# Mutational analysis of a nanobody designed against a NIPSNAP domain-containing protein

The starting design is a 126-residue nanobody (VHH) that sits across helices and a neighbouring strand of a NIPSNAP domain-containing protein from Actinomycetes. All structures and effects on binding described here are predicted rather than measured.

Target sequence: MFYEIRTEHARPGRGAELARYLDETVIPLHREQGMQVVGSFTGAADTVVWIRRFEDDADRERILEAVHQDPRCAAPAAAVSALTSDPAATIRLVPTAGSALR

Starting design: QVQLVETGGGLVQPGGSLRLSCTASGFAVRNSDTRWVRQAPGKGLEWLSGILRSNGKTTYADSVKGRFTISRDNAKNTLYLQMNSLQPDDTAVYFCAAYVEERPPSTGVVLDSFYWGQGTQVTVSS

Folding the sequences together gives this model.
Amino acid sequence: MFYEIRTEHARPGRGAELARYLDETVIPLHREQGMQVVGSFTGAADTVVWIRRFEDDADRERILEAVHQDPRCAAPAAAVSALTSDPAATIRLVPTAGSALR
Amino acid sequence: QVQLVETGGGLVQPGGSLRLSCTASGFAVRNSDTRWVRQAPGKGLEWLSGILRSNGKTTYADSVKGRFTISRDNAKNTLYLQMNSLQPDDTAVYFCAAYVEERPPSTGVVLDSFYWGQGTQVTVSS
């Protein structure tokens, strides 16, 4: 089991727009395909961060595969590409023994 | 630099065929989830077909199943869409797209994005 901390880099001035689009469209579609989305956040410099949890690499690949094959996700993927300036950056993390997230 | 370039669009009569090509550079198509989408005049994007990186499995939208065939040539780094039995409502700009992951050395960070080609026009009319 692991978490992914995913940072999206919105184009200058588009951070709030990207955050709304993620919350209203992108994240709900990922959840419908079984993704555990732990939370979403705005950051400095037009960044938007969302946190995902997976049981293992096979779970991650299965869910991403389902999202990439979902006809409803094509337009949102294009919209995110238009709103962002750089590839998303993802760091994989495992909870510490004292973490409330498991 | 990641790039995708579509070619092969054009004018074709109803019932005709076209083969679209999407040549990739800056990444290997075999390592990417790849897809074709289209946008008809006045409409949103429609997903048509995809190839998964994990096993090369192909999938199709019901609207094109049996008429369109997605394929790839890993040696040429090229994605294809063979389109048969074309009808006027297949008129659209056709795009290829790829989900590309990069793992810069010594960072522990995965970079990923969908990259898109410029599109190629397909017009089906008598």
């Amino acid at each position: 089991m692991f978490y992914e901390i995913r940072t999206e880099h919105a184009r200058p001035g588009r951070g709030a727009e990207l955050a709304r689009y993620l919350d209203e469209t992108v994240i709900p579609l990922h959840r419908e395909q079984g993704m555990q989305v732990v939370g979403s956040f705005t950051g400095a410099a037009d960044t938007v961060v969302w946190i995902r949890r997976f049981e293992d690499d096979a779970d991650r690949e299965r869910i991403l595969e389902a999202v990439h094959q979902d006809p409803r996700c094509a337009a949102p993927a294009a919209a995110v590409s238009a709103l962002t300036s750089d590839p998303a950056a993802t760091i994989r993390l495992v909870p510490t023994a004292g973490s409330a997230l498991r | 630099q990641v790039q995708l370039v579509e070619t092969g669009g054009g004018l074709v009569q109803p019932g005709g065929s076209l083969r679209l090509s999407c040549t990739a550079s800056g990444f290997a198509v075999r390592n990417s989830d790849t897809r074709w989408v289209r946008q008809a005049p006045g409409k949103g994007l429609e997903w048509l077909s995809g190839i998964l990186r994990s096993n090369g499995k192909t999938t199709y939208a019901d609207s094109v199943k049996g008429r369109f065939t997605i394929s790839r040539d890993n040696a040429k780094n090229t994605l294809y869409l063979q389109m048969n039995s074309l009808q006027p409502d297949d008129t659209a700009v056709y795009f290829c797209a790829a989900y590309v992951e990069e793992r810069p050395p010594s960072t522990g960070v995965v970079l990923d994005s969908f990259y898109w080609g410029q599109g190629t026009q397909v017009t089906v009319s008598s």

Numbering is sequential along each chain and follows no antibody scheme. CDR3 residues V110 and D112 form backbone hydrogen bonds with target T90 and A88. Binder D33, R35, Y99 and F114 surround target H68, while framework L45, W47 and W116 cover the mostly helical surface from target Q69 to S81.

## Trial 1: L52I and G108D

Binder L52, in CDR2, rests against target E65 and Q69, and G108, in CDR3, grazes target T90 and I91. Applied to the starting design, L52I with G108D is predicted to be binding-neutral and is not kept. Both replacements reproduce the old contacts, suggesting that either aliphatic isomer suits position 52.

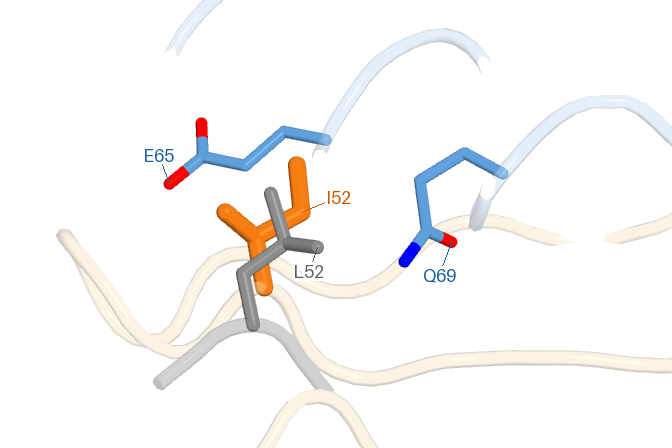
L52I beside target E65 and Q69, with the old side chain gray, the new one orange and target residues blue. Dashes in these pictures mark polar contacts in a single prediction; the discussion ignores those that don't recur across predictions.

## Trial 2: R35Y and V110Y

Binder R35 (CDR1) and V110 hydrogen-bond to the target backbone at H68 and T90, respectively. In our computational screen, the two tyrosines leave predicted binding about the same and are set aside. Both bonds persist, Y35 lies against target H68, and Y110 adds hydrogen bonds to target E4 and R60, without evident benefit.

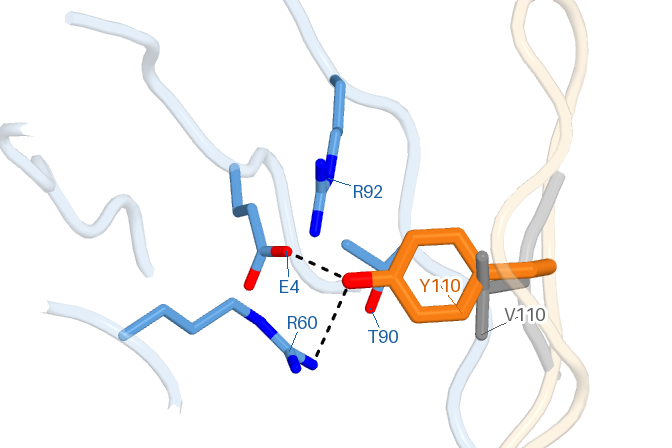
V110Y with target E4, R60, T90 and R92.

## Trial 3: R53K and V110N

Binder R53 (CDR2) forms a salt bridge with target E61 but lies near the like-charged R60; V110 pairs with target T90. The mutations are flagged as possibly having no effect on predicted affinity, and the current lead stands. K53 loses the bridge, which appears dispensable. N110 keeps the pairing, which uses only backbone atoms.

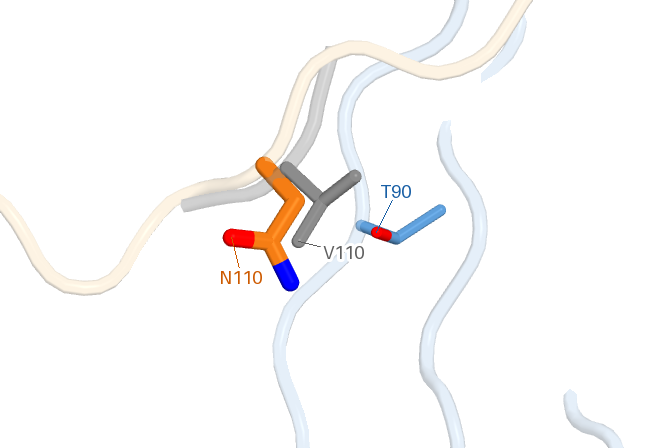
V110N with target T90.

## Trial 4: N55E, T59Q and L111I

In CDR2, N55 has no stable contact and T59 meets target Q69; in CDR3, L111 rests on target A89. Applied to the current lead, the set is modelled as neutral and is dropped. Q59 gains a hydrogen bond to the target Q69 backbone, I111 also reaches target P87, and E55 remains free. The added bond may merely replace one to water.

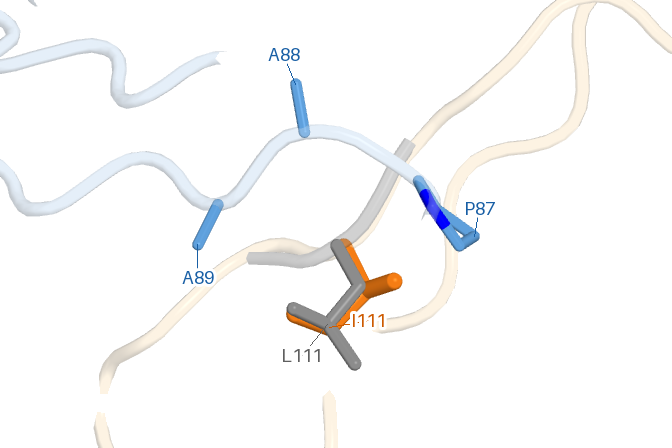
L111I with target P87, A88 and A89.

## Trial 5: S113D and F114W

In CDR3, S113 touches target P87, while F114 lies against target H68 and A77 and bonds to S81 through its backbone. The screen predicts stronger binding, and this variant becomes the current lead. D113 adds a salt bridge to target R6 and a hydrogen bond to the A88 backbone, despite the nearby acidic E8. W114 loses the S81 bond but offers the same packing partners a larger ring. Either change could explain the gain.

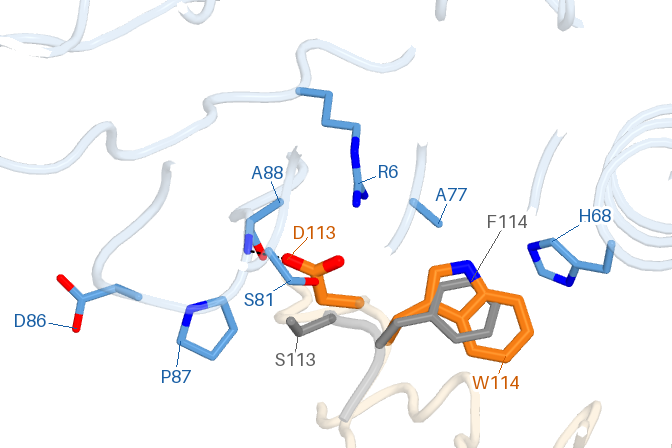
F114W and S113D with target R6, H68, A77, S81, P87 and A88.

## Trial 6: D112E and D113S

Binder D112 forms salt bridges with target R6 and R60, and D113 also engages R6. The prediction flags little change in affinity, so neither mutation is retained. E112 keeps both bridges, though near target E4, while S113 only touches target P87. This hints that W114 matters more than D113, although D112E confounds the comparison.

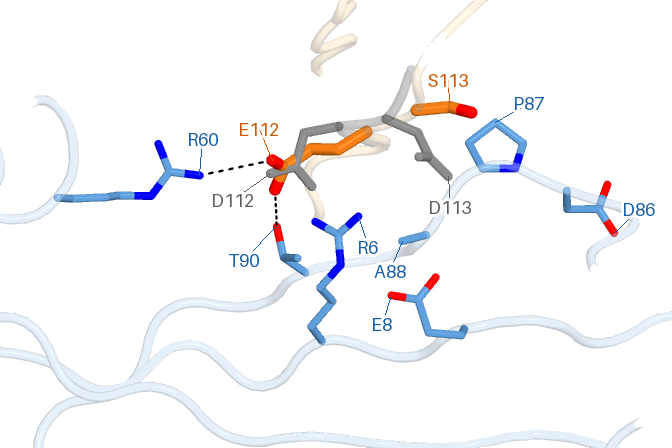
D112E and D113S with target R6, E8, R60, P87, A88 and T90.

## Trial 7: L52D and T59E

Binder L52 leans on target E65 and Q69, and T59 now only skims Q69. Applied to the current lead, the two acids strongly disfavor predicted binding and are rejected. No reliable complex is obtained, so new contacts cannot be assigned. Lost nonpolar packing and repulsion from target E65 are plausible causes.

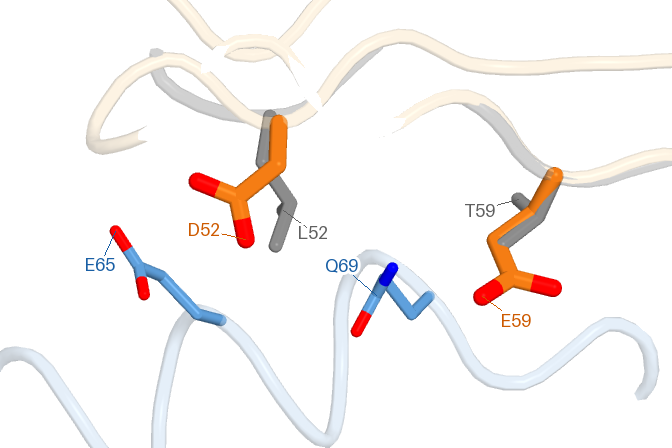
L52D and T59E laid onto the earlier design's pose, with target E65 and Q69.

## Trial 8: Y99Q and V110T

Binder Y99 (CDR3) contacts target H68 and hydrogen-bonds to R6; V110 pairs with target T90. In the screen, the variant is predicted to bind far more weakly and is discarded. T110 preserves the pairing. Q99 bonds to H68 instead of R6, and binder D112 loses bonds to target R6, R60 and T90. The tyrosine may help organize this region.

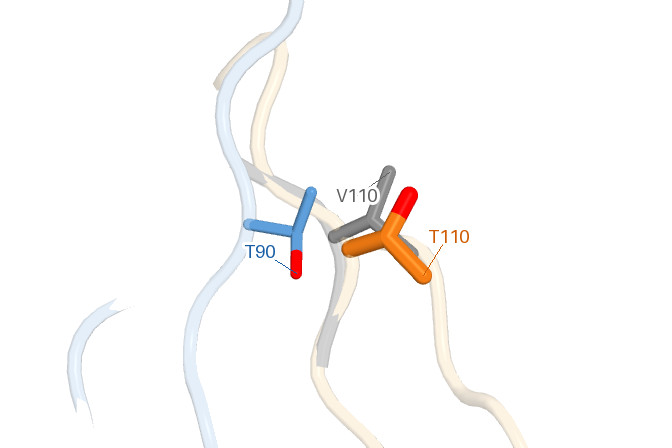
V110T with target T90.

## Trial 9: S106N and D112L

Binder S106 (CDR3) has no lasting contact, whereas the D112 side chain engages target R6, R60 and T90. The pair is flagged for a possible gain in predicted affinity and is carried forward. N106 remains free. L112 gives up the salt bridges but keeps its backbone hydrogen bonds to target R6 and A88. The contacts do not readily explain the gain.

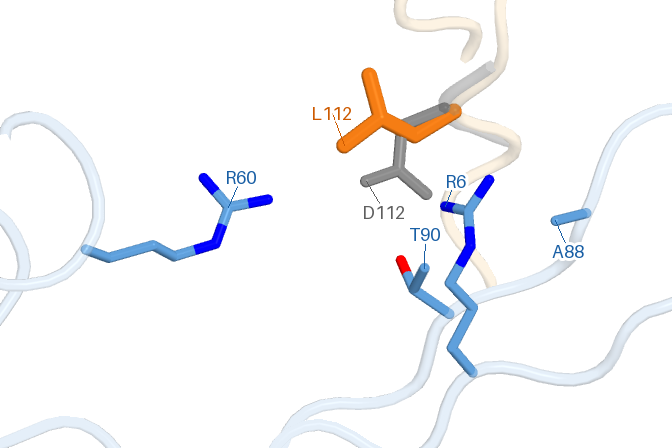
D112L with target R6, R60, A88 and T90.

## Trial 10: D33A, L52Y and Y99T

Binder D33 (CDR1) hydrogen-bonds to target H68, L52 meets target E65 and Q69, and Y99 spans target H68 and R6. Applied together, the mutations are expected to disfavor binding greatly and are not adopted. A33 loses its bond, Y52 keeps the same partners, and T99 bonds to H68 rather than R6. Smaller side chains may enclose H68 less well, but no mutation is isolated.

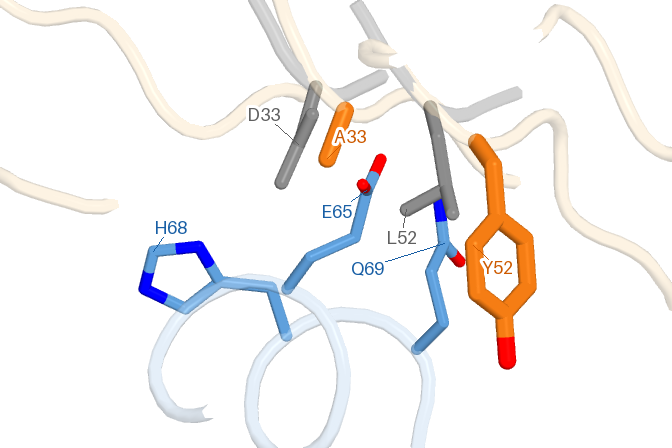
L52Y and D33A with target E65, H68 and Q69.

## Trial 11: R35E and L112D

Binder R35 contacts target H68 and A74, and the L112 backbone bonds to target R6 and A88. The screen predicts essentially unchanged binding, leaving the current lead in place. E35 scarcely reaches the target, while D112 recovers its salt bridges. The effects may cancel, or both may be small.

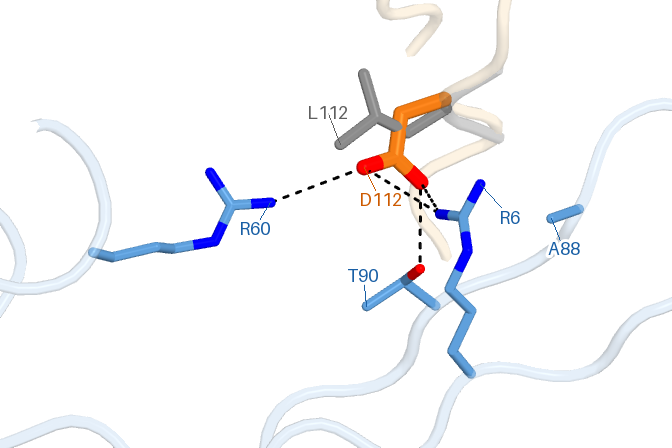
L112D with target R6, R60, A88 and T90.

## Trial 12: S54Y and V110N

Binder S54 (CDR2) hydrogen-bonds to target E65, and V110 to target T90. The flag is a possible large loss of predicted affinity, and the pair is dropped. Y54 loses its bond, whereas N110 retains the T90 bonds. Because V110N is tolerated in trial 3, S54Y is the likelier cause.

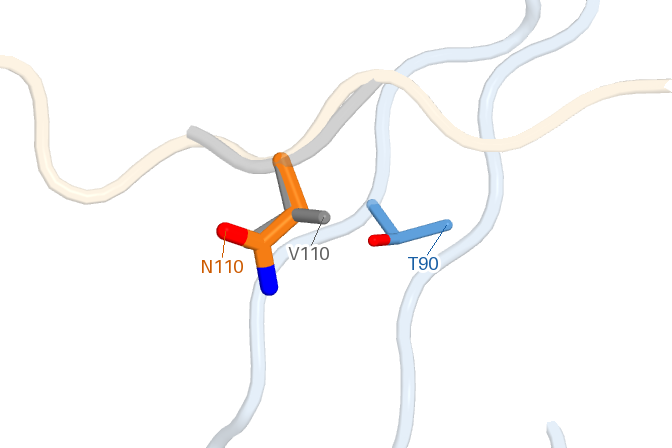
V110N with target T90.

## Trial 13: L52Y, L111F and Y115D

Binder L52 touches target E65 and Q69, while L111 and Y115 (CDR3) rest on target A89 and P87, respectively. Applied to the current lead, the set sharply disfavors modelled binding and is rejected. Y52 loses Q69, F111 keeps A89, and D115 leaves P87. Reduced packing at either site could be responsible.

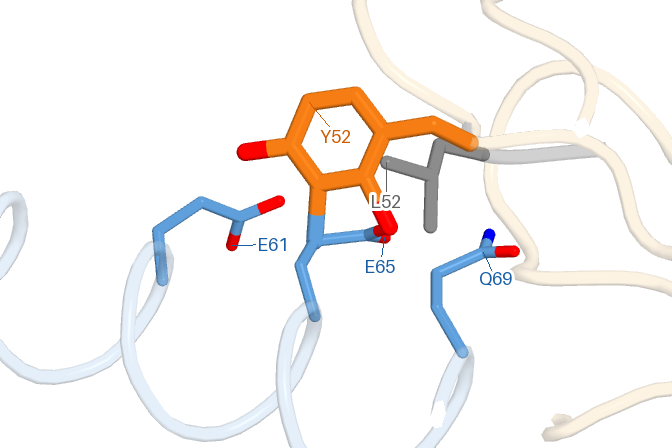
L52Y with target E61, E65 and Q69.

## Trial 14: R35W, R53H and G108V

Binder R35 contacts target H68 and A74, R53 bridges to target E61, and G108 brushes target I91. In the screen, the mutations are predicted to strengthen binding, and all are carried forward. W35 keeps the bond to the H68 backbone and covers target H68, A74 and A77. H53 disengages, and V108 only grazes target T90. The broad indole probably suits this alanine-rich surface, although its contribution is not isolated.

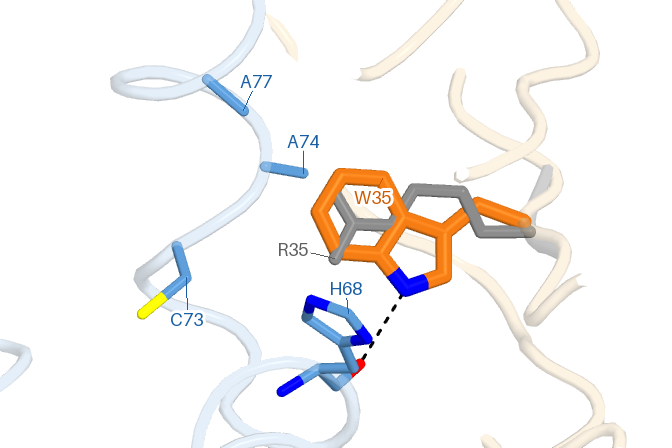
R35W with target H68, C73, A74 and A77.

## Trial 15: S32N, W35R and L112E

Binder S32 (CDR1) has no stable contact, W35 covers target H68, A74 and A77, and L112 bonds to target R6 and A88. The prediction flags a possible large affinity loss, so the current lead stays. N32 remains free, R35 loses packing against H68 and A77, and E112 bridges to target R60 but approaches the acidic E4. Both lost packing and repulsion may contribute.

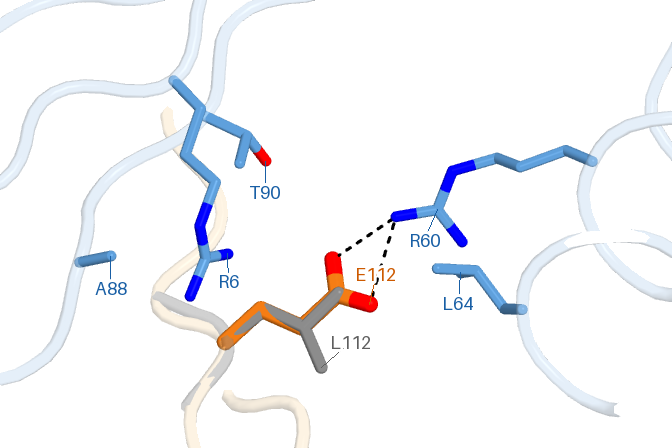
L112E with target R6, R60, L64, A88 and T90.

## Trial 16: L112F and Y115L

The binder L112 backbone bonds to target R6 and A88, and Y115 lies on target P87. Applied to the current lead, the pair disfavors predicted binding and is not kept. F112 contacts target T90 but loses the R6 bond, and neither L115 nor binder L111 stays against P87. As in trial 13, uncovering this proline may be costly.

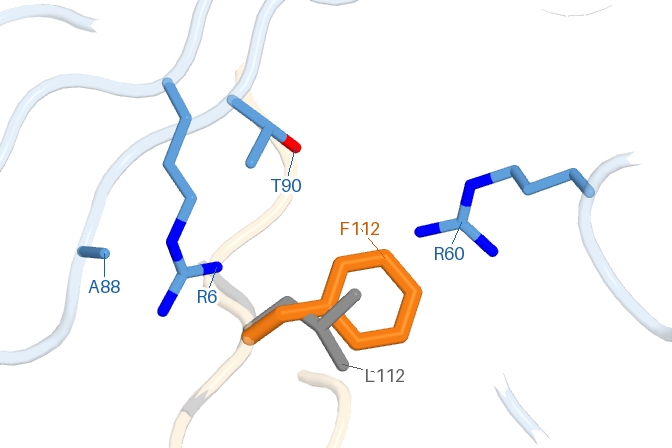
L112F with target R6, R60, A88 and T90.

## Trial 17: K57Y, L111F and W114G

Binder K57 (CDR2) skims target Q69, L111 contacts target P87 and A89, and W114 lies against target H68 and A77. The screen predicts much weaker binding, and the variant is discarded. Its placement is too uncertain to assign contacts. Glycine plausibly leaves a cavity and loosens CDR3, although L111F, also present in trial 13, may contribute.

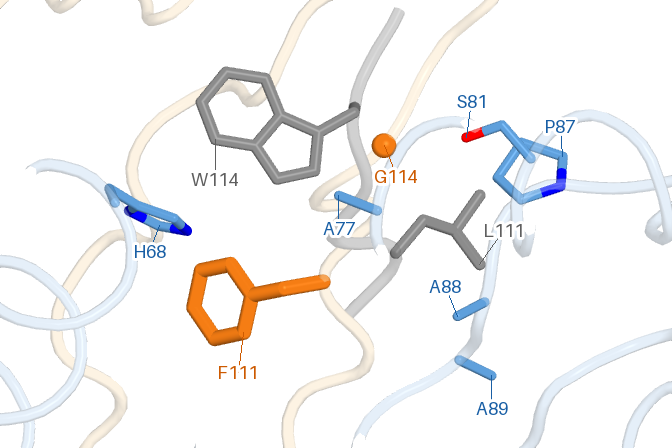
L111F and W114G laid onto the earlier design's pose, with target H68, A77, S81, P87, A88 and A89.

## The combined design: R35W, R53H, S106N, G108V, D112L, S113D and F114W

The best design is that of trial 14, which includes the mutations from trials 5 and 9. It is predicted to be far better than the start, with a confidently modelled interface.

Final design: QVQLVETGGGLVQPGGSLRLSCTASGFAVRNSDTWWVRQAPGKGLEWLSGILHSNGKTTYADSVKGRFTISRDNAKNTLYLQMNSLQPDDTAVYFCAAYVEERPPNTVVVLLDWYWGQGTQVTVSS

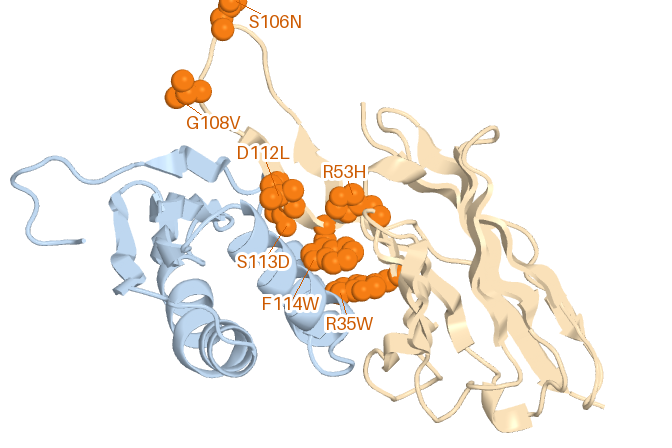
The final complex, with the target pale blue, the binder pale orange and side chains that differ from the start as orange spheres.

## What the predictions favor

The predictions favor aromatic cover of target H68 and the nearby alanines by binder W35, Y99 and W114, supported by the D33 hydrogen bond and flanked by the unmutated W47 and W116. CDR3 pairs with target A88 and T90 through its backbone, so positions 110 and 112 accept several side chains, and a salt bridge at 112 appears optional. Binder L111 and Y115 cover target P87, and D113 reaches target R6. In CDR2, the predictions favor an aliphatic residue at 52 and a small hydrogen-bonding one at 54.

Changes to avoid are paired acids at binder positions 52 and 59, tyrosine at 52 or 54, phenylalanine at 111 or 112, and loss of the rings at 35, 99, 114 or 115. Each of these preferences is inferred from mutations made in combination.